Minibinder variants against a bacterial glycosyl transferase family 28 C-terminal domain-containing protein

The site on this bacterial glycosyl transferase family 28 C-terminal domain-containing protein mixes exposed hydrophobic side chains with acidic and basic ones, spread over several helices and their adjoining loops. A binder has to cover the greasy surface while leaving the polar groups either a partner or access to water. The binder here is an 83-residue minibinder with three helices. Structures and binding effects are all computed predictions, with no experimental measurement behind them.

Target sequence: MIFVTVGSQMAFDRLIRAVDQWAAARIDRVDVLAQVGQGAYATKAIRTVHSLTPAQFRQACEDADVVVAHAGMGSVLTALELGRPIVLLPRRGELQETRNDHQLATARWLATRQGVLVAEHEDQLAGLIEKALVLRAAPMAISSQASATLLGALDQFIAGGLA

Starting binder sequence: SLNEQRDKQLEIIADFFLEMASEYVKMKPKDVPPYGIDLFFEFGNMMVELATQLGEDEGDPIWLELKERVEYIMNYFKKRFSQ

The two are predicted to dock like this:
Amino acid sequence: MIFVTVGSQMAFDRLIRAVDQWAAARIDRVDVLAQVGQGAYATKAIRTVHSLTPAQFRQACEDADVVVAHAGMGSVLTALELGRPIVLLPRRGELQETRNDHQLATARWLATRQGVLVAEHEDQLAGLIEKALVLRAAPMAISSQASATLLGALDQFIAGGLA
Amino acid sequence: SLNEQRDKQLEIIADFFLEMASEYVKMKPKDVPPYGIDLFFEFGNMMVELATQLGEDEGDPIWLELKERVEYIMNYFKKRFSQ
Repeated sequence: MIFVTVGSQMAFDRLIRAVDQWAAARIDRVDVLAQVGQGAYATKAIRTVHSLTPAQFRQACEDADVVVAHAGMGSVLTALELGRPIVLLPRRGELQETRNDHQLATARWLATRQGVLVAEHEDQLAGLIEKALVLRAAPMAISSQASATLLGALDQFIAGGLA
Repeated sequence: SLNEQRDKQLEIIADFFLEMASEYVKMKPKDVPPYGIDLFFEFGNMMVELATQLGEDEGDPIWLELKERVEYIMNYFKKRFSQ
């Protein structure tokens, strides 16, 4: 299954349309669930829900082989925690999808991590979703760590990096 | 559990936060991209929020110490970027 999320509330029809068109064009059937918020685009090939509770959101990520999302940290963190590849399409200020290009900068930084793929334009989504489906077999889960180890890393940076 | 999820997310964010801090401390403030600065503080604020929630739920004082260290680092960079 592929899980698509636009985040809370705001429509992101550019993302939903691109994924729907990709799914409709496939020779084989693919199961796609999209959380669309207040989106107005009428889908042809994918299932949609308006919103999800936090528990339902996590369950959808657990059920997914690939997550496709706006470049919001909540979706990225959940996908990385669960070891799921994630494909990001940043909201753009010039398209009036957000106030500025903060998501684009966020996505570019996050693309340095294994399992995070960034489409700067929706025309790239089909290819990146296919790439992410191939990657889904790779282990990406992050193990739990003791809080003392993290505190030590912060203290080491303060002592050495800020001197 | 919810706290296990918070802990894992805190680890992921901390990796990004410390990597960015280590790079930006070596750069002149004017050379740091503005959206990079915004993202750095977003990660710091998320760490503070997660540590606060873990501290409230678990009561272990280590979460307050983590929060204070993150706030210290963020305050250092706030001063650095405000010049």

Each mutant is made from the current lead, initially the starting design, and compared with it.

L66I, in binder helix 3, ranks higher and becomes the current lead. The leucine lies against target L150 and L151. Isoleucine keeps those contacts and also reaches target S147 and L154, although binder I12 loses touch with target I142. The two side chains are equal in size and similarly hydrophobic, so the gain probably comes from shape, with branching nearer the backbone suiting this leucine-rich helix.

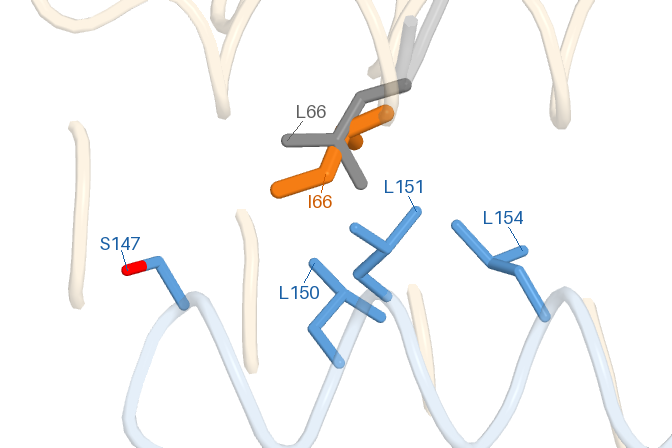
L66I beside target S147, L150, L151 and L154, with the old side chain in gray, the new one in orange and target residues in blue. The close-ups each come from a single predicted structure, whose polar contacts are dashed; the text follows the consensus of the predictions, so the two can differ.

With Q5Y, in helix 1, predicted affinity falls, and Q5 stays. Both side chains rest against target R58 and E81, but only glutamine hydrogen bonds to R58. The neighboring hydrogen bond from binder Q9 to target E81 also disappears. The bulky ring may disturb this polar patch without finding anything new to cover.

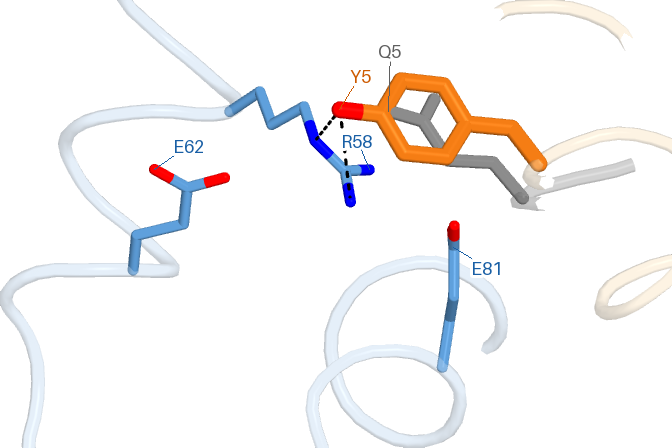
Q5Y with target R58, E62 and E81.

The helix 2 double mutant F43W and M46F is predicted to be neutral and is not kept. Both positions contact target M73 before and after, and the new F46 extends to target L77. Taken together, the larger aromatic side chains seem to fit here but offer no net advantage.

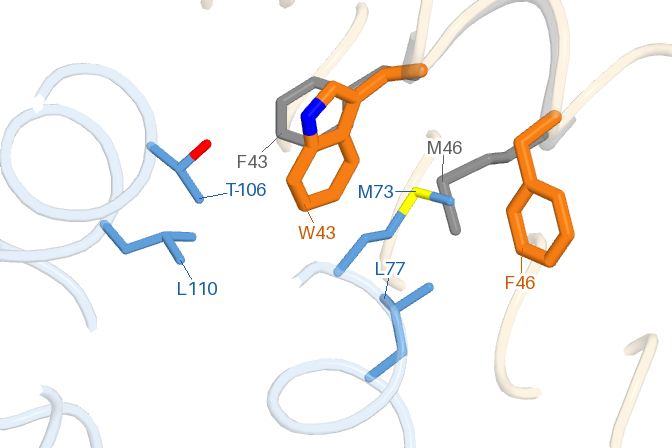
F43W and M46F with target M73, L77, T106 and L110.

G36D, also in helix 2, comes out ahead in the prediction and is carried forward. Glycine has no stable contact with the target, whereas aspartate forms a salt bridge with target R108 and a hydrogen bond to target W109. A short carboxylate is a natural partner for both an arginine and an indole NH, which plausibly outweighs the lost contact between binder Y35 and target A105.

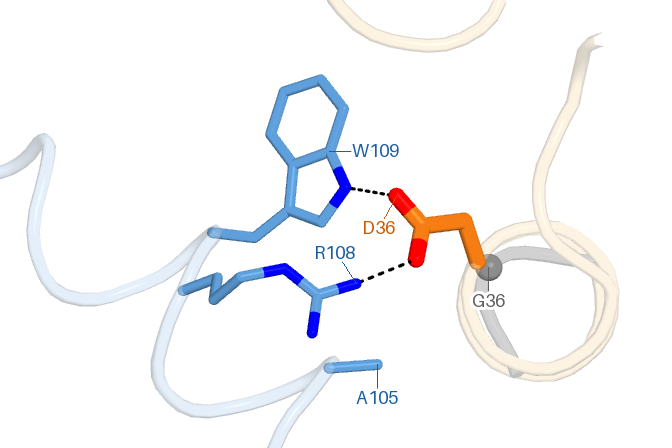
G36D with target A105, R108 and W109.

For E11S, in helix 1, computed binding goes up, and the serine joins the current lead. Going into this comparison, the glutamate only grazes Q145 in a target loop. Serine sits against target S144 and hydrogen bonds to the Q145 backbone. The likely advantage is length, since a small hydroxyl side chain can meet a nearby backbone with little flexibility to give up.

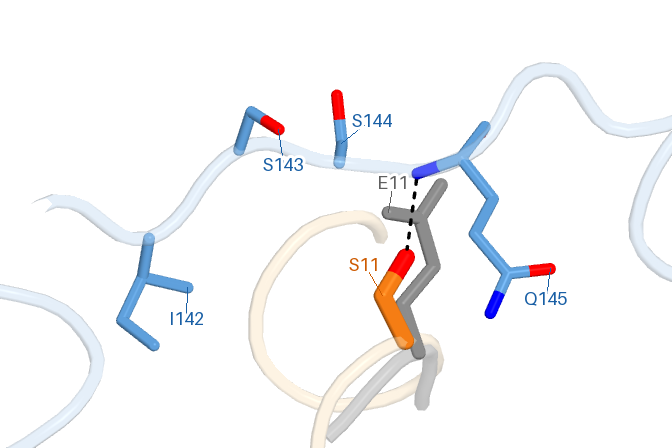
E11S with target I142, S143, S144 and Q145.

V25L, further along helix 1, leaves the ranking about the same, so valine remains. Valine is only just within reach of target F157, G161 and L162, and the longer leucine makes fuller contact with them. The closer fit brings no predicted benefit, and the contacts do not say why.

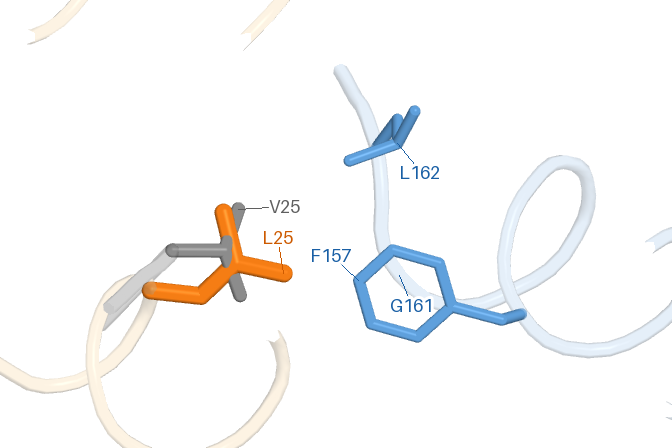
V25L with target F157, G161 and L162.

Combining I12K and E23F in helix 1 is predicted to be strongly deleterious, and both are dropped. In the current lead, I12 nestles among target L77, L80, E81 and I142, while binder E23 lies against target W109. The mutant cannot be placed reliably on the target, so its contacts are unknown. Burying a lysine charge in a mostly hydrophobic pocket is a plausible cause, but its effect cannot be separated from that of E23F.

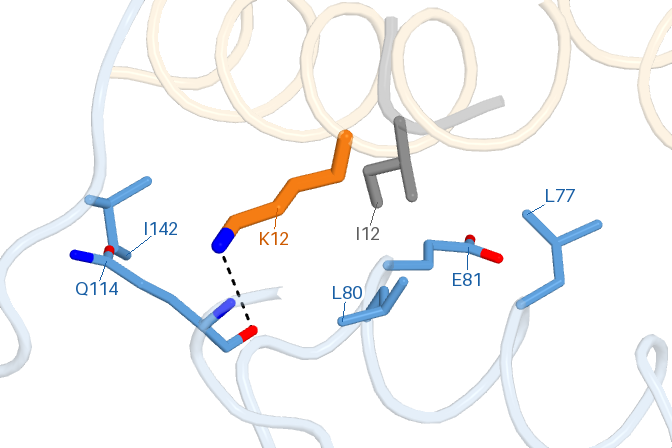
I12K with target L77, L80, E81, Q114 and I142.

Q5R together with V25L leaves predicted affinity essentially unchanged, and the current lead stands. Arginine still touches target R58 and E81, but brings its positive charge close to that of R58. Binder L25 again meets target F157, G161 and L162, and binder L39 loses contact with target T106. Since V25L alone is neutral, Q5R appears to cost little, perhaps because the acidic E81 offsets the repulsion and a flexible chain adapts more easily than a tyrosine ring.

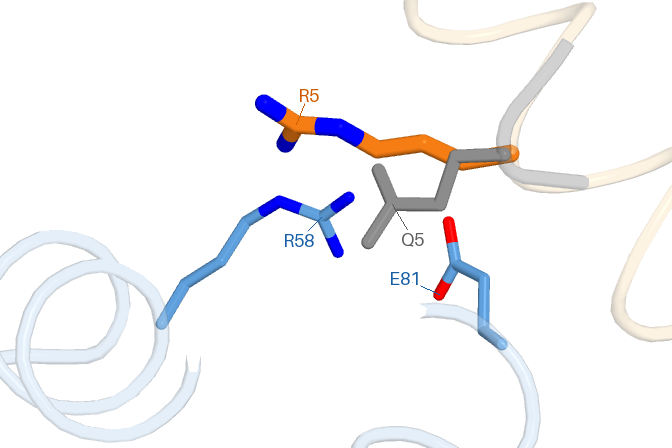
Q5R with target R58 and E81.

D36L ranks far lower, so the aspartate is retained. The salt bridge to target R108 and the hydrogen bond to target W109 both vanish, and leucine merely brushes target T106. Elsewhere, binder F16 and Y35 pick up target L80 and A105, respectively, while binder I12, Y24 and Y35 lose target L77, W109 and N100. Read alongside G36D, this suggests that position 36 benefits from the carboxylate's polar interactions and that hydrophobic bulk is no substitute.

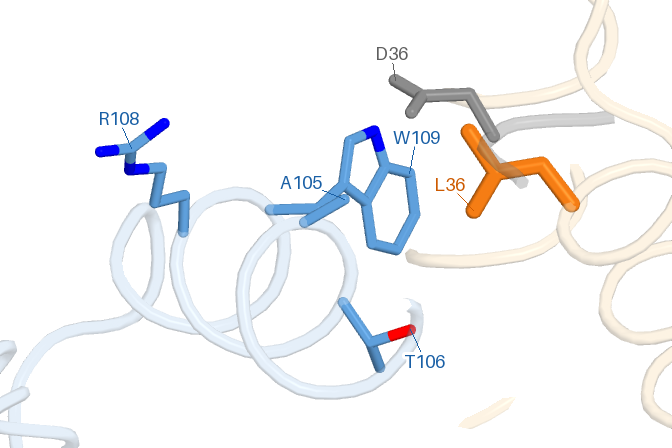
D36L with target A105, T106, R108 and W109.

With I66R, computed binding goes down, and isoleucine stays. Arginine holds on to target L150 and L151 but gives up S147 and L154. The changes spread to binder helix 1, where I12 loses target I142, D15 loses a hydrogen bond to target Q145, and E19 loses target W109. A long, charged side chain with no acidic partner probably sits poorly among these leucines.

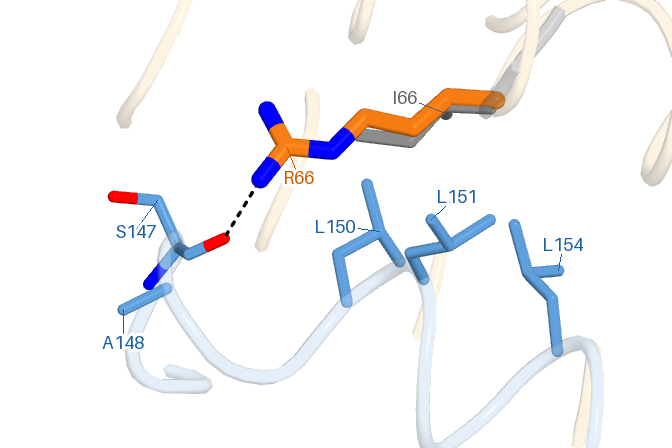
I66R with target S147, A148, L150, L151 and L154.

R69E reverses a charge in helix 3, and predicted affinity falls sharply. The arginine, which is kept, lays its long chain across target L151, L154 and I158 and forms a salt bridge with target D155. No trustworthy model of the bound mutant emerges. By inference, glutamate turns attraction to D155 into repulsion and offers less chain to the hydrophobic neighbors.

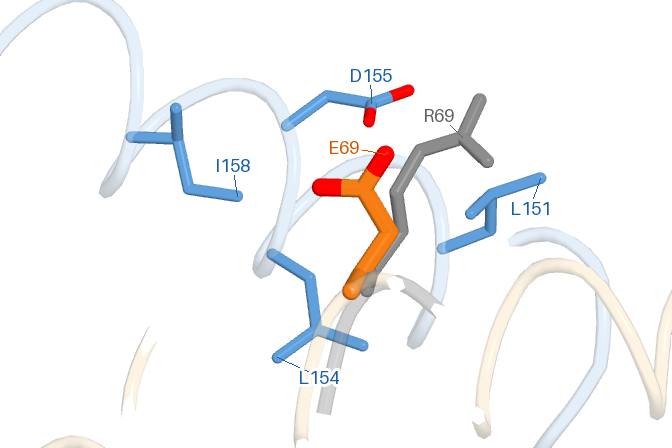
R69E with target L151, L154, D155 and I158.

The triple mutant I13L, F16I and Y35D is predicted to be beneficial and becomes the current lead. In helix 1, L13 keeps target L77 and adds M73, while I16 keeps target R113 but loses L110 in this model. In helix 2, D35 stays beside target D101 and H102 and lets go of N100. Binder L39 trades target W109 for H102 and A105, binder E42 gains a hydrogen bond to target H102, and binder Q9 loses its hydrogen bond to target E81. The interface seems to settle a little differently, and no single mutation can take the credit.

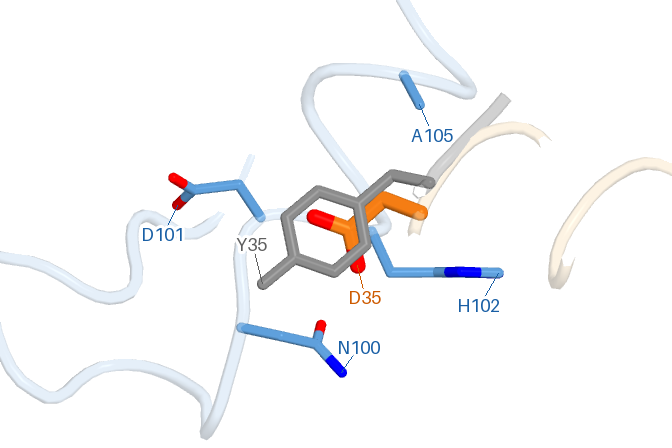
Y35D with target N100, D101, H102 and A105.

The reversion D35Y ranks about level with the current lead, which keeps D35. Tyrosine regains target N100 alongside D101 and H102, binder L39 returns to target W109, and binder L13 loses target M73. Position 35 thus accepts either residue, implying that the preceding gain comes mainly from I13L, F16I or the two together.

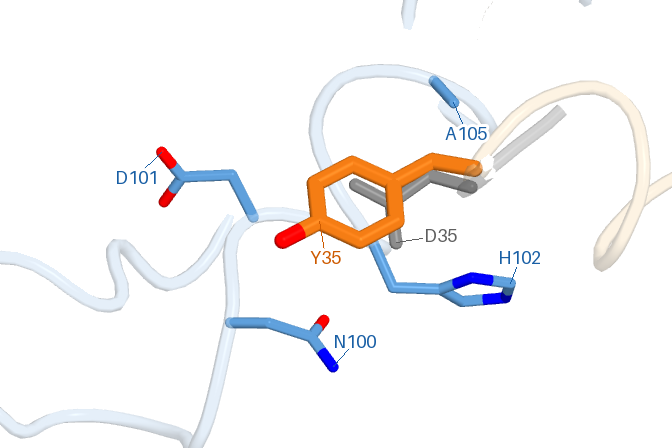
D35Y with target N100, D101, H102 and A105.

Y24N in helix 1, paired with F43I in helix 2, comes out ahead in the prediction, and both are carried forward. The tyrosine touches target W109, whereas asparagine has no lasting target contact. Isoleucine meets target M73, as phenylalanine does. Binder L39 and E42 now also reach M73, and L39 regains target W109, while binder L13 loses M73 and binder I66 loses target L154. Smaller side chains may let helix 2 seat more snugly, though neither mutation is tested alone.

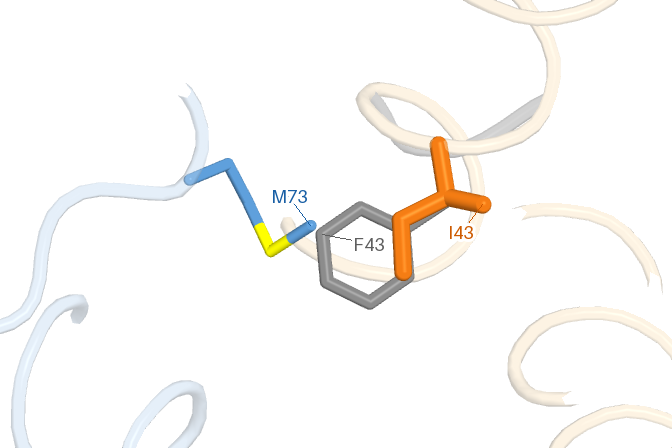
F43I with target M73.

When L13K is combined with L39F, computed binding goes down steeply, and neither is kept. Lysine takes the leucine's place against target L77, putting a charge on hydrophobic surface. Phenylalanine keeps target M73, T106 and W109 but loses H102. Binder Q9 and I12 both lose contact with target E81, and the hydrogen bond from binder D36 to target W109 breaks. The cost of desolvating lysine, crowding by the ring, or both could be responsible.

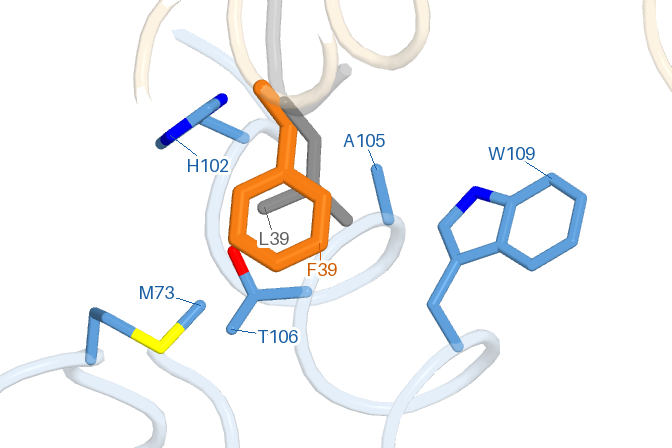
L39F with target M73, H102, A105, T106 and W109.

The best design overall carries E11S, I13L, F16I, Y24N, Y35D, G36D, F43I and L66I. It ranks far higher than the starting design, and its interface is predicted with confidence.

Final binder sequence: SLNEQRDKQLSILADIFLEMASENVKMKPKDVPPDDIDLFFEIGNMMVELATQLGEDEGDPIWLEIKERVEYIMNYFKKRFSQ

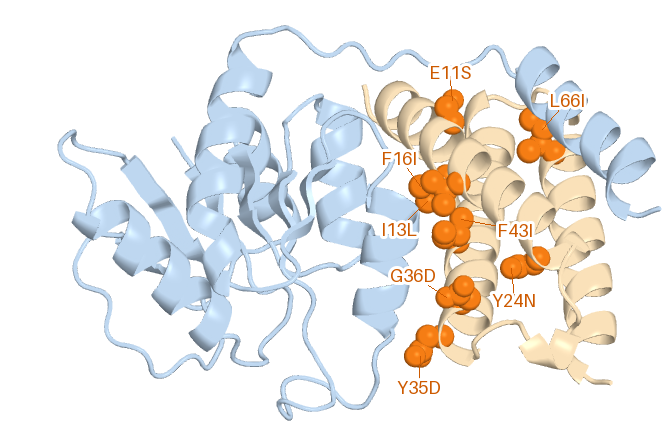
The whole final complex, with the target in pale blue, the binder in pale orange and side chains that differ from the start as orange spheres.

The predictions favor a binder that covers this target's hydrophobic patches largely with medium-sized aliphatic side chains. Binder I12 and L13 cover the area around target L77, binder I16 meets target L110 and R113 in the final model, and binder L39 and I43 gather around target M73. Against target L150 and L151, binder position 66 does better with isoleucine than with leucine or arginine. Binder L18, I73 and F77 extend the hydrophobic face over target F157, though no mutant tests them.

Around those patches, the predictions favor closely matched polar groups: aspartate at binder position 36 for target R108 and W109, arginine at 69 for target D155, and serine at 11 for the target Q145 backbone. They argue against leucine at 36, glutamate at 69, arginine at 66 and tyrosine at 5. Lysine at 12 or 13 also looks best avoided, although that evidence comes only from double mutants. Position 35 tolerates aspartate or tyrosine, and extra bulk at 25, or at 43 and 46 together, brings no predicted gain in affinity.